Designing an antibody Fv against a DUF4242 protein

The target is a DUF4242 domain-containing protein from Sphingobacteriaceae: MENFPELNDSQVVLLRADVNTGHILDEEFNLAINEHQKVFTLFDAAEAALLFAKEILSKNPKVECVIYKKGRTMLYHITPENVHL

The starting Fv, numbered sequentially along each chain, is: VH: EVQLQESGPSLVKPSQTLSLTCSVTGDSVPLNQWSWIRKFPGNKLEYMGYIGVGGTTKYHPSLKSRISITRDTSKNQHYLQLSSVTTEDTATYYCANSLGEYWGEGTLVTVSA VL: DIVLTQSPATLSVTPGDSVSLSCRASQSIEKYFHWYQQKSHESPRLLIKYATIRLSGIPSRFSGSGSGTDFTLSINSVETEDFGMYFCQQFKTNPSTFGGGTKLEIK

Here is the predicted structure of the unmutated complex.
């Protein structure tokens, strides 16, 4: 699994996980088991990441997303229970 | 490169709350999922639960009423609290990442009157 | 809970022997399965992830096979540092569970 990227003040990063097991998923929704797998998706703004997370869950209802800002601070946690809000 | 270290008391009296800290050091790869596992006398391992990527917890059903796993991501620490302990909770307690790639050294906790 | 049954409970061998350790799941866990080694007074060491993938730094004499319900850890030409406990783990279903272990000991 890759390292957490260095972010500027406006950038955010999205991470995927399986809601049933909690395991991290790569950008292709495979279990992240190797260092070469990309798990972080970078965005220049939180709004873009949030829309992307909602689209992920519309197609993959067993996935949850977390959006982090600089300093590894969680900004949003998008789950099947809250995705319609 | 990643190291985990458990800390906390080695002796706890029955009915008290067992509290342990896991500290993560090194170039940590994931911020996301941390587990607590214990090994009973007789070499039986029990997966106690985890705290996941968004802070969601999942616990072993037999522990659900008395376990709490929490974290402080700014300190790279996660915590185990197990309330109302009995002598049957005597075990070596490990913290680990949930894929099992990194384990702490383990800490023996004895519950004794 | 998914029960993992490891056999044999104890395996006594001479260094140089090749051995197979078995772990059987009470229902299909696909490849959501790990093998660990644990020596006395040490924490568990992940050997094989996802049933078949050997971790970096693990000697090539270790290999894993199987999927579904039947899993095997093979050790070709056991070395003296290989003696200890071996545990299997499933992580498809909560709670994650471990097998009872196989003790690999010197004959």
């Amino acid at each position: 699994m890759e390292n957490f990227p260095e972010l500027n003040d406006s950038q955010v990063v999205l991470l995927r996980a399986d809601v049933n097991t909690g395991h991290i998923l790569d950008e292709e929704f495979n279990l992240a088991i190797n260092e070469h797998q990309k798990v972080f998706t970078l965005f220049d703004a939180a709004e873009a990441a949030l829309l992307f997370a909602k689209e992920i869950l519309s197609k993959n209802p067993k996935v949850e997303c977390v959006i982090y800002k600089k300093g590894r601070t969680m900004l949003y946690h998008i789950t099947p229970e809250n995705v319609h809000l | 490169e990643v190291q985990l270290q458990e800390s906390g008391p080695s002796l706890v009296k029955p009915s008290q709350t067992l509290s342990l800290t896991c500290s993560v050091t090194g170039d940590s790869v994931p911020l996301n999922q941390w587990s607590w596992i214990r090994k009973f006398p007789g070499n039986k391992l029990e997966y106690m639960g985890y705290i996941g990527v968004g802070g969601t917890t999942k616990y072993h059903p037999s522990l659900k009423s008395r376990i709490s796993i929490t974290r402080d991501t700014s300190k790279n620490q996660h915590y185990l609290q197990l309330s109302s302990v009995t002598t049957e909770d005597t075990a070596t307690y490990y913290c680990a990442n949930s894929l099992g790639e990194y384990w702490g050294e383990g800490t023996l906790v004895t519950v004794s009157a | 809970d998914i029960v993992l049954t490891q056999s044999p409970a104890t395996l006594s061998v001479t260094p140089g022997d090749s051995v197979s350790l078995s772990c059987r799941a009470s229902q299909s866990i696909e490849k959501y399965f790990h093998w660990y080694q644990q020596k006395s007074h040490e924490s568990p060491r992940l050997l094989i992830k996802y049933a078949t993938i050997r971790l970096s730094g693990i000697p090539s004499r270790f290999s894993g096979s199987g999927s579904g319900t039947d899993f095997t850890l093979s050790i070709n030409s056991v070395e003296t540092e290989d003696f200890g406990m071996y545990f299997c783990q499933q992580f498809k279903t909560n709670p994650s569970t471990f097998g009872g272990g196989t003790k690999l000991e010197i004959k």

Every structure and binding outcome here is a computer prediction, not a measurement.

Is H:V29I/H:Q33L/H:K58T/L:K49F predicted to improve on the starting design? No, it is a large step backward, with no reliable bound structure. With H: and L: marking the binder's heavy and light chains, and target residues unprefixed, H:Gln33 originally hydrogen-bonds to the His23 backbone and L:Lys49 to the Ile33 backbone. Leucine and phenylalanine side chains cannot make these bonds, which may contribute.

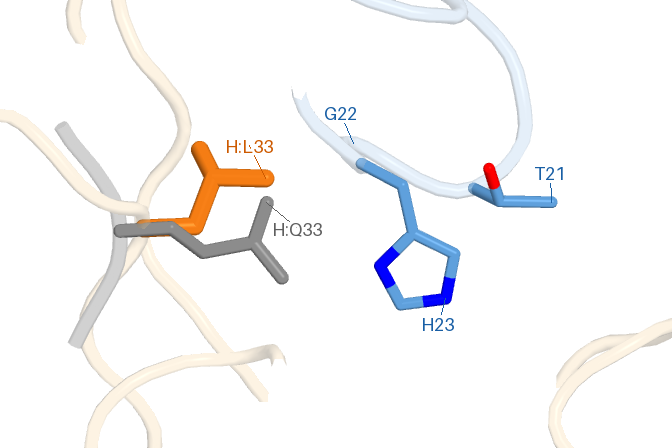
H:Q33L is shown by Thr21, Gly22 and His23, with the old side chain gray, the new one orange and target residues blue. Each close-up shows one of several predicted models, with close polar atoms joined by dashes; the text goes by what most predictions agree on, which may be fewer bonds.

Does H:N32H/H:K58L increase predicted binding, decrease it or leave it unchanged? It decreases it sharply, and the Fv cannot be placed with confidence. H:Asn32 only grazes Met1, as H:Lys58 does Val19 and Asn20, so the old contacts do not explain the loss.

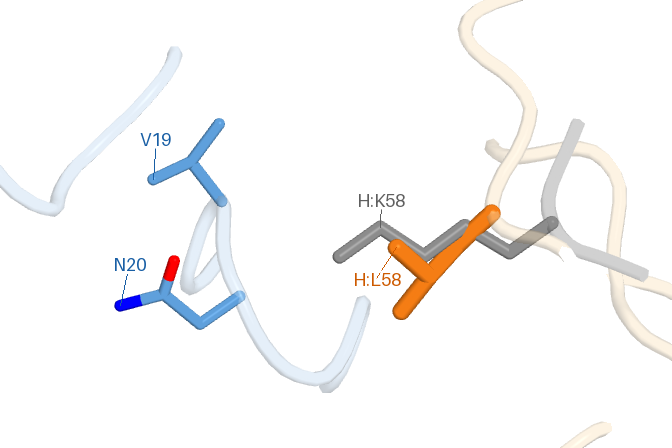
H:K58L is shown near the target's Val19 and Asn20.

Would you keep or drop H:V29T/H:N32K/L:Y32N/L:F91S? Drop it; modelled binding suffers badly and no dependable complex emerges. Of these positions, only L:Phe91 in CDR-L3 starts with a substantial contact, against His23. Trading its ring for a small serine is a plausible cause, though this round does not isolate it.

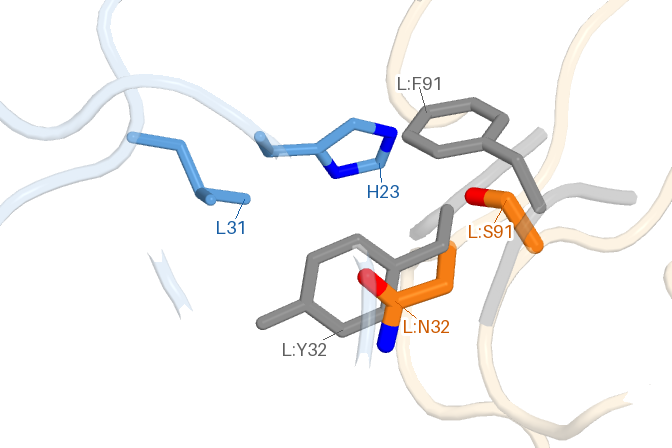
L:F91S and L:Y32N are shown with the target's His23 and Leu31.

Does H:Y50F/H:S98D/L:K49R/L:Y50R disrupt association with the target? No, predicted association is greatly promoted, and this variant becomes the incumbent, the design that further replacements build on. In CDR-H3, H:Ser98 hardly reaches His23, whereas H:Asp98 rests against it and forms a hydrogen bond, a natural pairing of carboxylate and imidazole. H:Phe50 stays against Thr21 and Gly22 but loses the tyrosine's bond to the Gly22 backbone. L:Arg49 keeps the Ile33 contacts and adds a bond to Asn34, while L:Arg50 reaches Ile33 as well as Leu31.

Elsewhere, the L:Phe91 backbone gains a hydrogen bond to His23 and L:Asn94 gains one to the Asn20 backbone, while H:Gln33 loses its bond to the His23 backbone. The aspartate is an attractive explanation, but the gain belongs to the four replacements together.

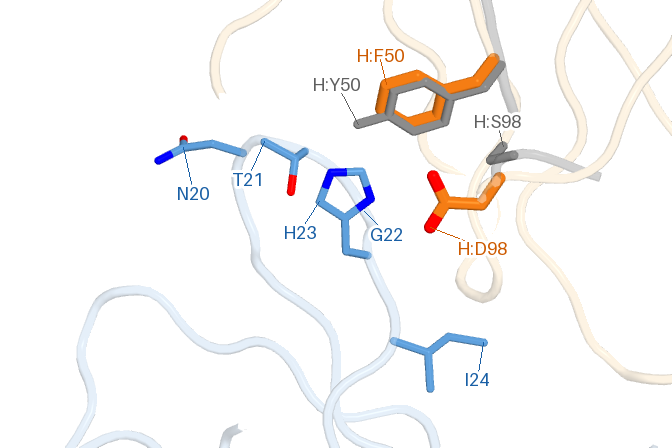
H:Y50F and H:S98D are shown along the target loop from Asn20 to Ile24.

Is binding diminished in H:Q33Y/H:G54M/L:R49I/L:R50F? Yes, it is predicted to fall steeply, leaving the bound arrangement uncertain. In the incumbent, H:Gln33 hydrogen-bonds to the Thr21 and Gly22 backbone, and L:Arg49 to Asn34 and the Ile33 backbone. The replacements probably sacrifice these bonds, and methionine may crowd the spot where the H:Gly54 backbone bonds to His77.

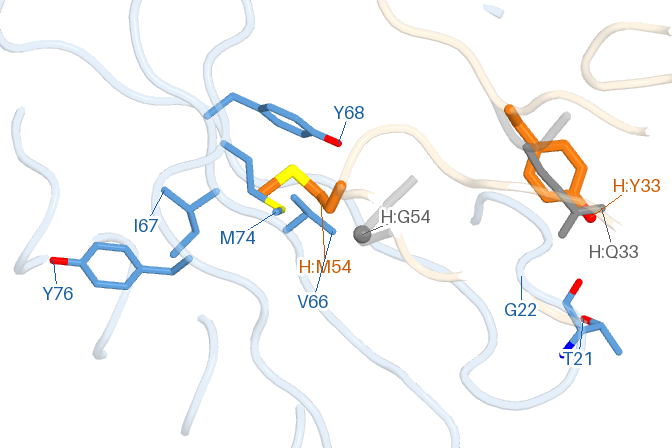
H:Q33Y and H:G54M are laid onto the earlier design's pose, near target residues including Thr21, Gly22, Val66, Tyr68 and Met74.

Is H:S28R/H:D98E/L:I53L/L:K92R expected to improve on the incumbent? No, it is a major setback. H:Arg28 gains hydrogen bonds to Asn3 and the Met1 backbone plus a salt bridge with Glu35, and L:Leu53 settles against Ile33. However, the longer H:Glu98 touches His23 without bonding to it, and the L:Phe91 backbone bond to His23 also disappears. This suggests that the geometry around His23 matters more than the added contacts.

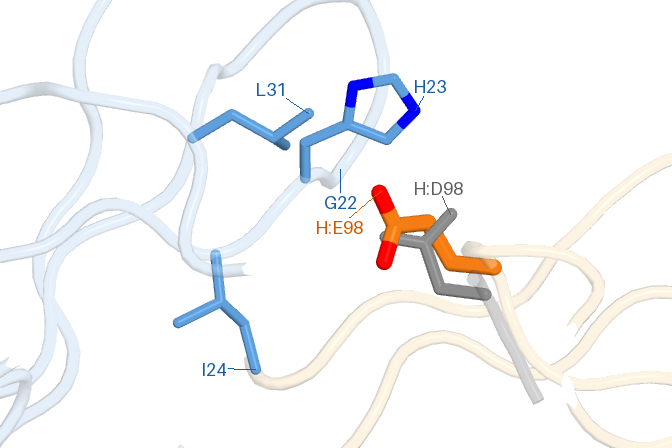
H:D98E is shown with the target's Gly22, His23, Ile24 and Leu31.

How would you classify binding after H:F50Q: increased, decreased or unchanged? Greatly decreased in the prediction, with no trustworthy placement of the Fv. The H:Phe50 ring in CDR-H2 lies against Thr21 and Gly22, and a flexible, polar glutamine probably cannot offer this loop the same flat surface.

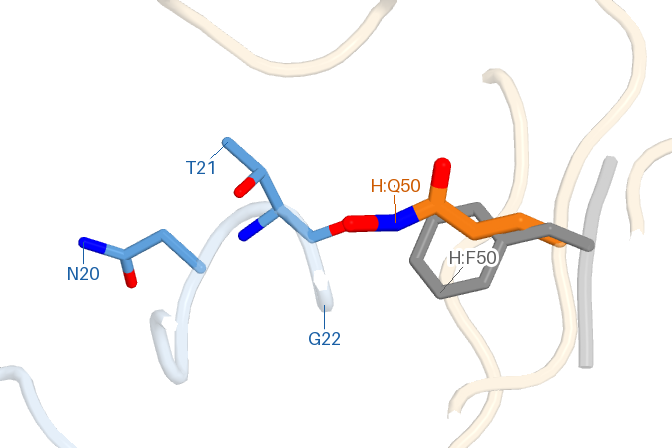
H:F50Q is shown beside the target's Asn20, Thr21 and Gly22.

Should H:L31V/H:F50L/L:F91L/L:N94P be kept or dropped? Dropped; computed binding suffers heavily and the complex is unresolved. The variant removes the rings that meet Thr21, Gly22, His23 and Leu31, along with the asparagine that bonds to Asn20. It also shortens H:Leu31, which sits against Phe4, Phe40 and Tyr68. The blame cannot be assigned to any one change.

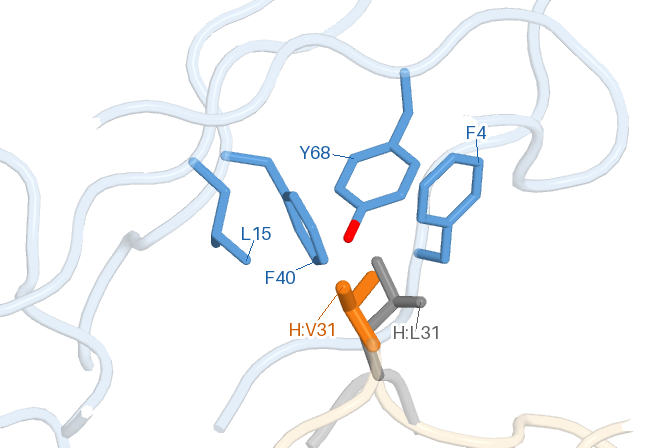
H:L31V is shown among the target's Phe4, Leu15, Phe40 and Tyr68.

Does H:T56P disrupt association? Yes, predicted association is severely disrupted, and no convincing complex forms. H:Thr56 only brushes Glu64 and His77, so direct contacts explain little. Proline restricts the backbone and may distort CDR-H2 near H:Gly54.

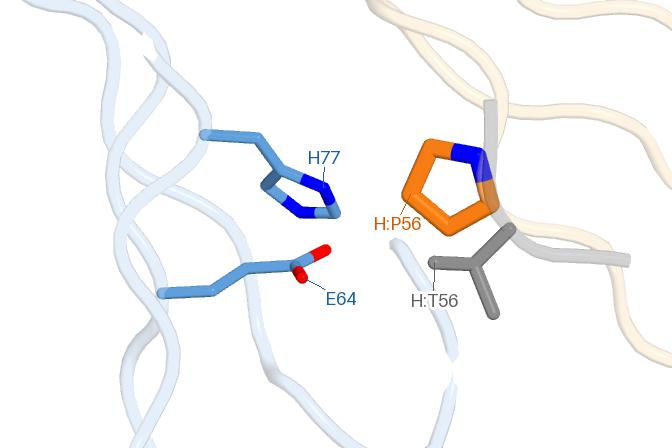
H:T56P is laid onto the earlier design's pose, near the target's Glu64 and His77.

Does H:V29D diminish binding? Yes, the predicted loss is large, and the variant's contacts cannot be assigned reliably. H:Val29 in CDR-H1 bonds to Arg72 through its backbone. An aspartate might seem a good partner for arginine, but the charge may instead unsettle the loop that positions this backbone.

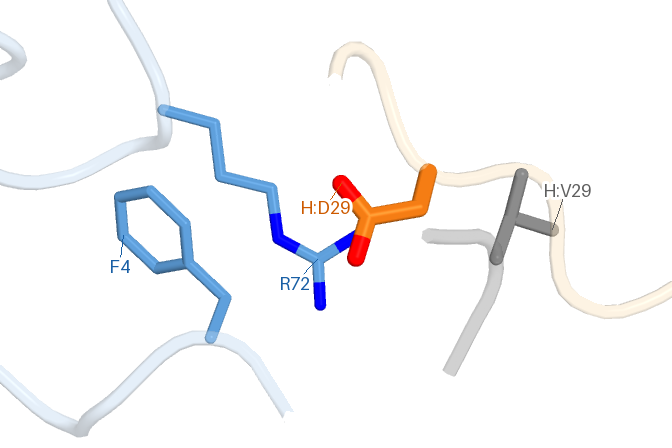
H:V29D is shown with the target's Phe4 and Arg72.

Is L:K92R alone predicted to be an improvement? No, it is a step backward. Both side chains are positive and barely reach Thr21 from CDR-L3, so the contacts offer no explanation. This replacement may also have contributed to the loss in the round containing H:D98E.

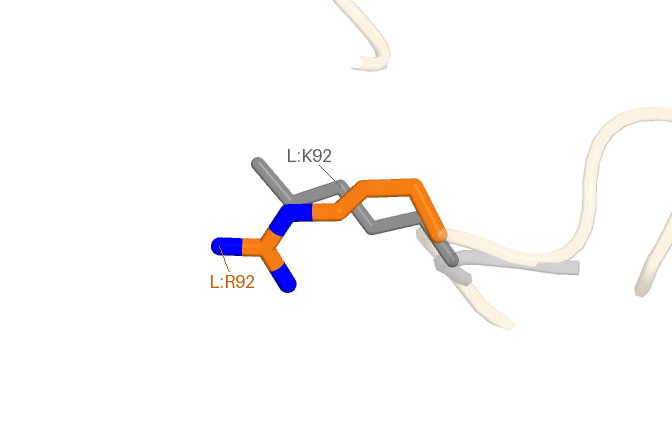
L:K92R is shown with no target residue close enough to draw.

Does H:G54S raise binding, lower it or leave it alone? It lowers predicted binding. Serine touches His77, but the backbone hydrogen bond that glycine makes to that residue is gone. The bond may depend on a conformation or close approach that is easiest without a side chain.

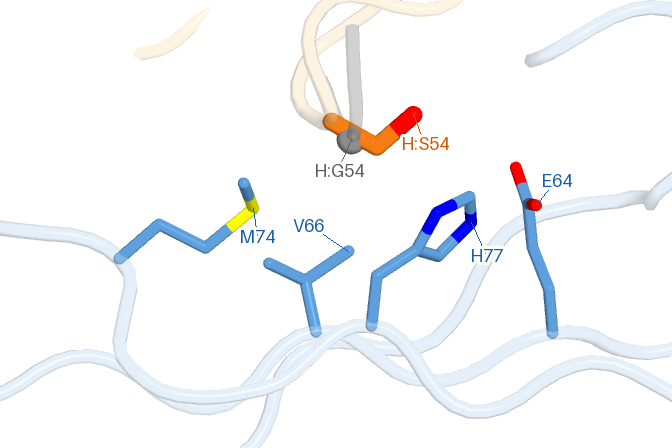
H:G54S is shown with the target's Glu64, Val66, Met74 and His77.

Would you keep L:R50Y or drop it? Keep it; modelled binding improves, making this the incumbent. The replacement restores the starting tyrosine in CDR-L2. Both residues contact Leu31 and Ile33, so the partners do not change, but a neutral ring plausibly suits these hydrophobic side chains better than a charged arginine.

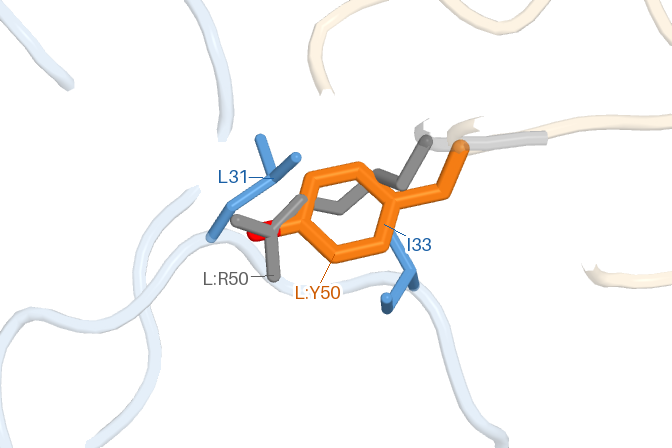
L:R50Y is shown beside the target's Leu31 and Ile33.

Is association disrupted by H:G54H/L:I53M? Yes, strongly so in the prediction, which yields no credible bound structure. L:Ile53 only skims Ile33 and Asn34, whereas H:Gly54 holds the backbone bond to His77. Given the serine result, the bulky histidine is the likelier cause.

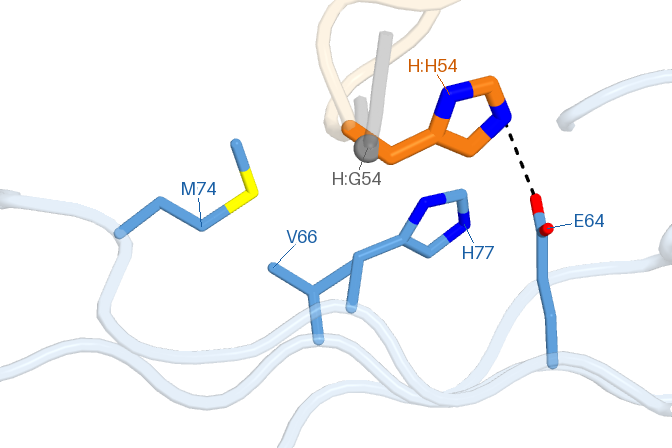
H:G54H is shown with the target's Glu64, Val66, Met74 and His77.

Is binding diminished in H:L31V/L:R49K? No, predicted binding is enhanced, and both replacements enter the incumbent. H:Val31 keeps the contacts with Phe4, Phe40 and Tyr68 while giving up leucine's contact with Arg72. The restored framework residue L:Lys49 keeps the Ile33 backbone bond and also lies against Ile33, which arginine no longer does in the preceding incumbent. H:Ser28 gains a hydrogen bond to Arg72, and H:Leu99 and L:Ile53 close in on Ile33. The smaller side chains may allow a snugger fit, though neither is tested alone.

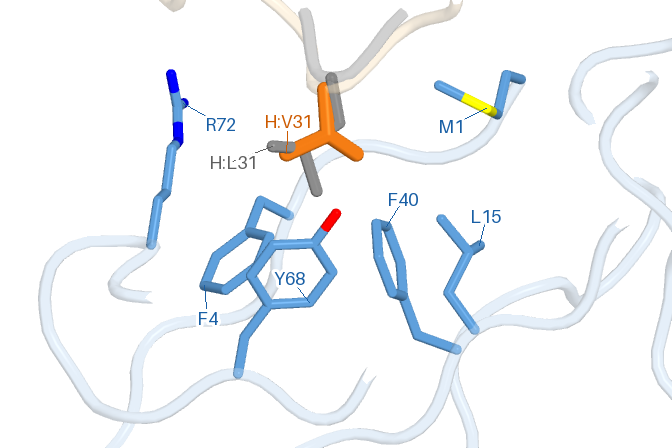
H:L31V is shown with target residues including Phe4, Phe40, Tyr68 and Arg72.

Is L:Y32S/L:N94E predicted to improve on the incumbent? No, it falls far behind. Serine loses the hold that L:Tyr32 in CDR-L1 has on His23 and Leu31, and glutamate touches Thr21 instead of bonding to the Asn20 backbone. H:Lys58 gains contact with Asn20, but the bond from H:Ser28 to Arg72 is lost. Removing a ring and a hydrogen-bond donor probably costs more than the new contacts return.

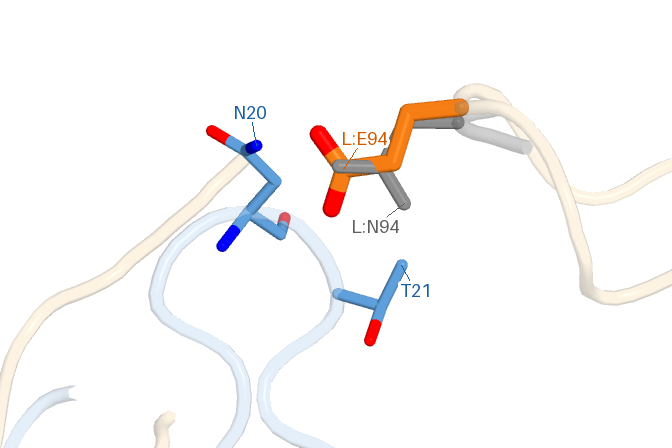
L:N94E is shown beside the target's Asn20 and Thr21.

The best design is therefore the incumbent from the H:L31V/L:R49K round, predicted to bind far better than the start and with a confidently modelled interface. Both light-chain replacements have reverted, leaving H:L31V/H:Y50F/H:S98D as the net change: VH: EVQLQESGPSLVKPSQTLSLTCSVTGDSVPVNQWSWIRKFPGNKLEYMGFIGVGGTTKYHPSLKSRISITRDTSKNQHYLQLSSVTTEDTATYYCANDLGEYWGEGTLVTVSA VL: DIVLTQSPATLSVTPGDSVSLSCRASQSIEKYFHWYQQKSHESPRLLIKYATIRLSGIPSRFSGSGSGTDFTLSINSVETEDFGMYFCQQFKTNPSTFGGGTKLEIK

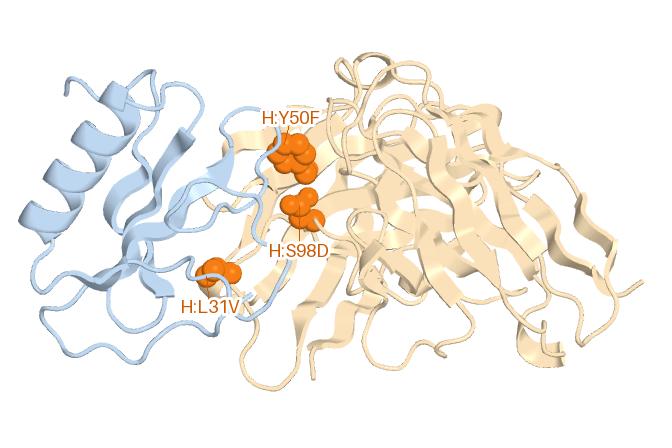
The final complex is shown with the target pale blue, the binder pale orange and side chains that differ from the start as orange spheres.

The predictions favor a binder that surrounds the target's Asn20 to His23 loop with rings and well-placed polar groups. That means a short carboxylate at H:Asp98, aromatics at H:Phe50, L:Tyr32 and L:Phe91, and amides at H:Gln33 and L:Asn94 to bond with the target backbone. Around Leu31 and Ile33, they favor tyrosine over arginine at L:Tyr50, supported by L:Lys49 and the hydrophobic L:Ile53 and H:Leu99.

On the target's hydrophobic strands and nearby loops, the favored design sets H:Val31 against Phe4, Phe40 and Tyr68, and H:Val53 against Leu15, Ile24 and Val66. It keeps H:Val29 and H:Gly54, whose backbones bond to Arg72 and His77 respectively. Single replacements argue against aspartate at H:29, glutamine at H:50, even a small serine at H:54, proline at H:56 and arginine at L:92. Combined replacements warn, less directly, against lengthening H:Asp98 or stripping away the light-chain rings around His23.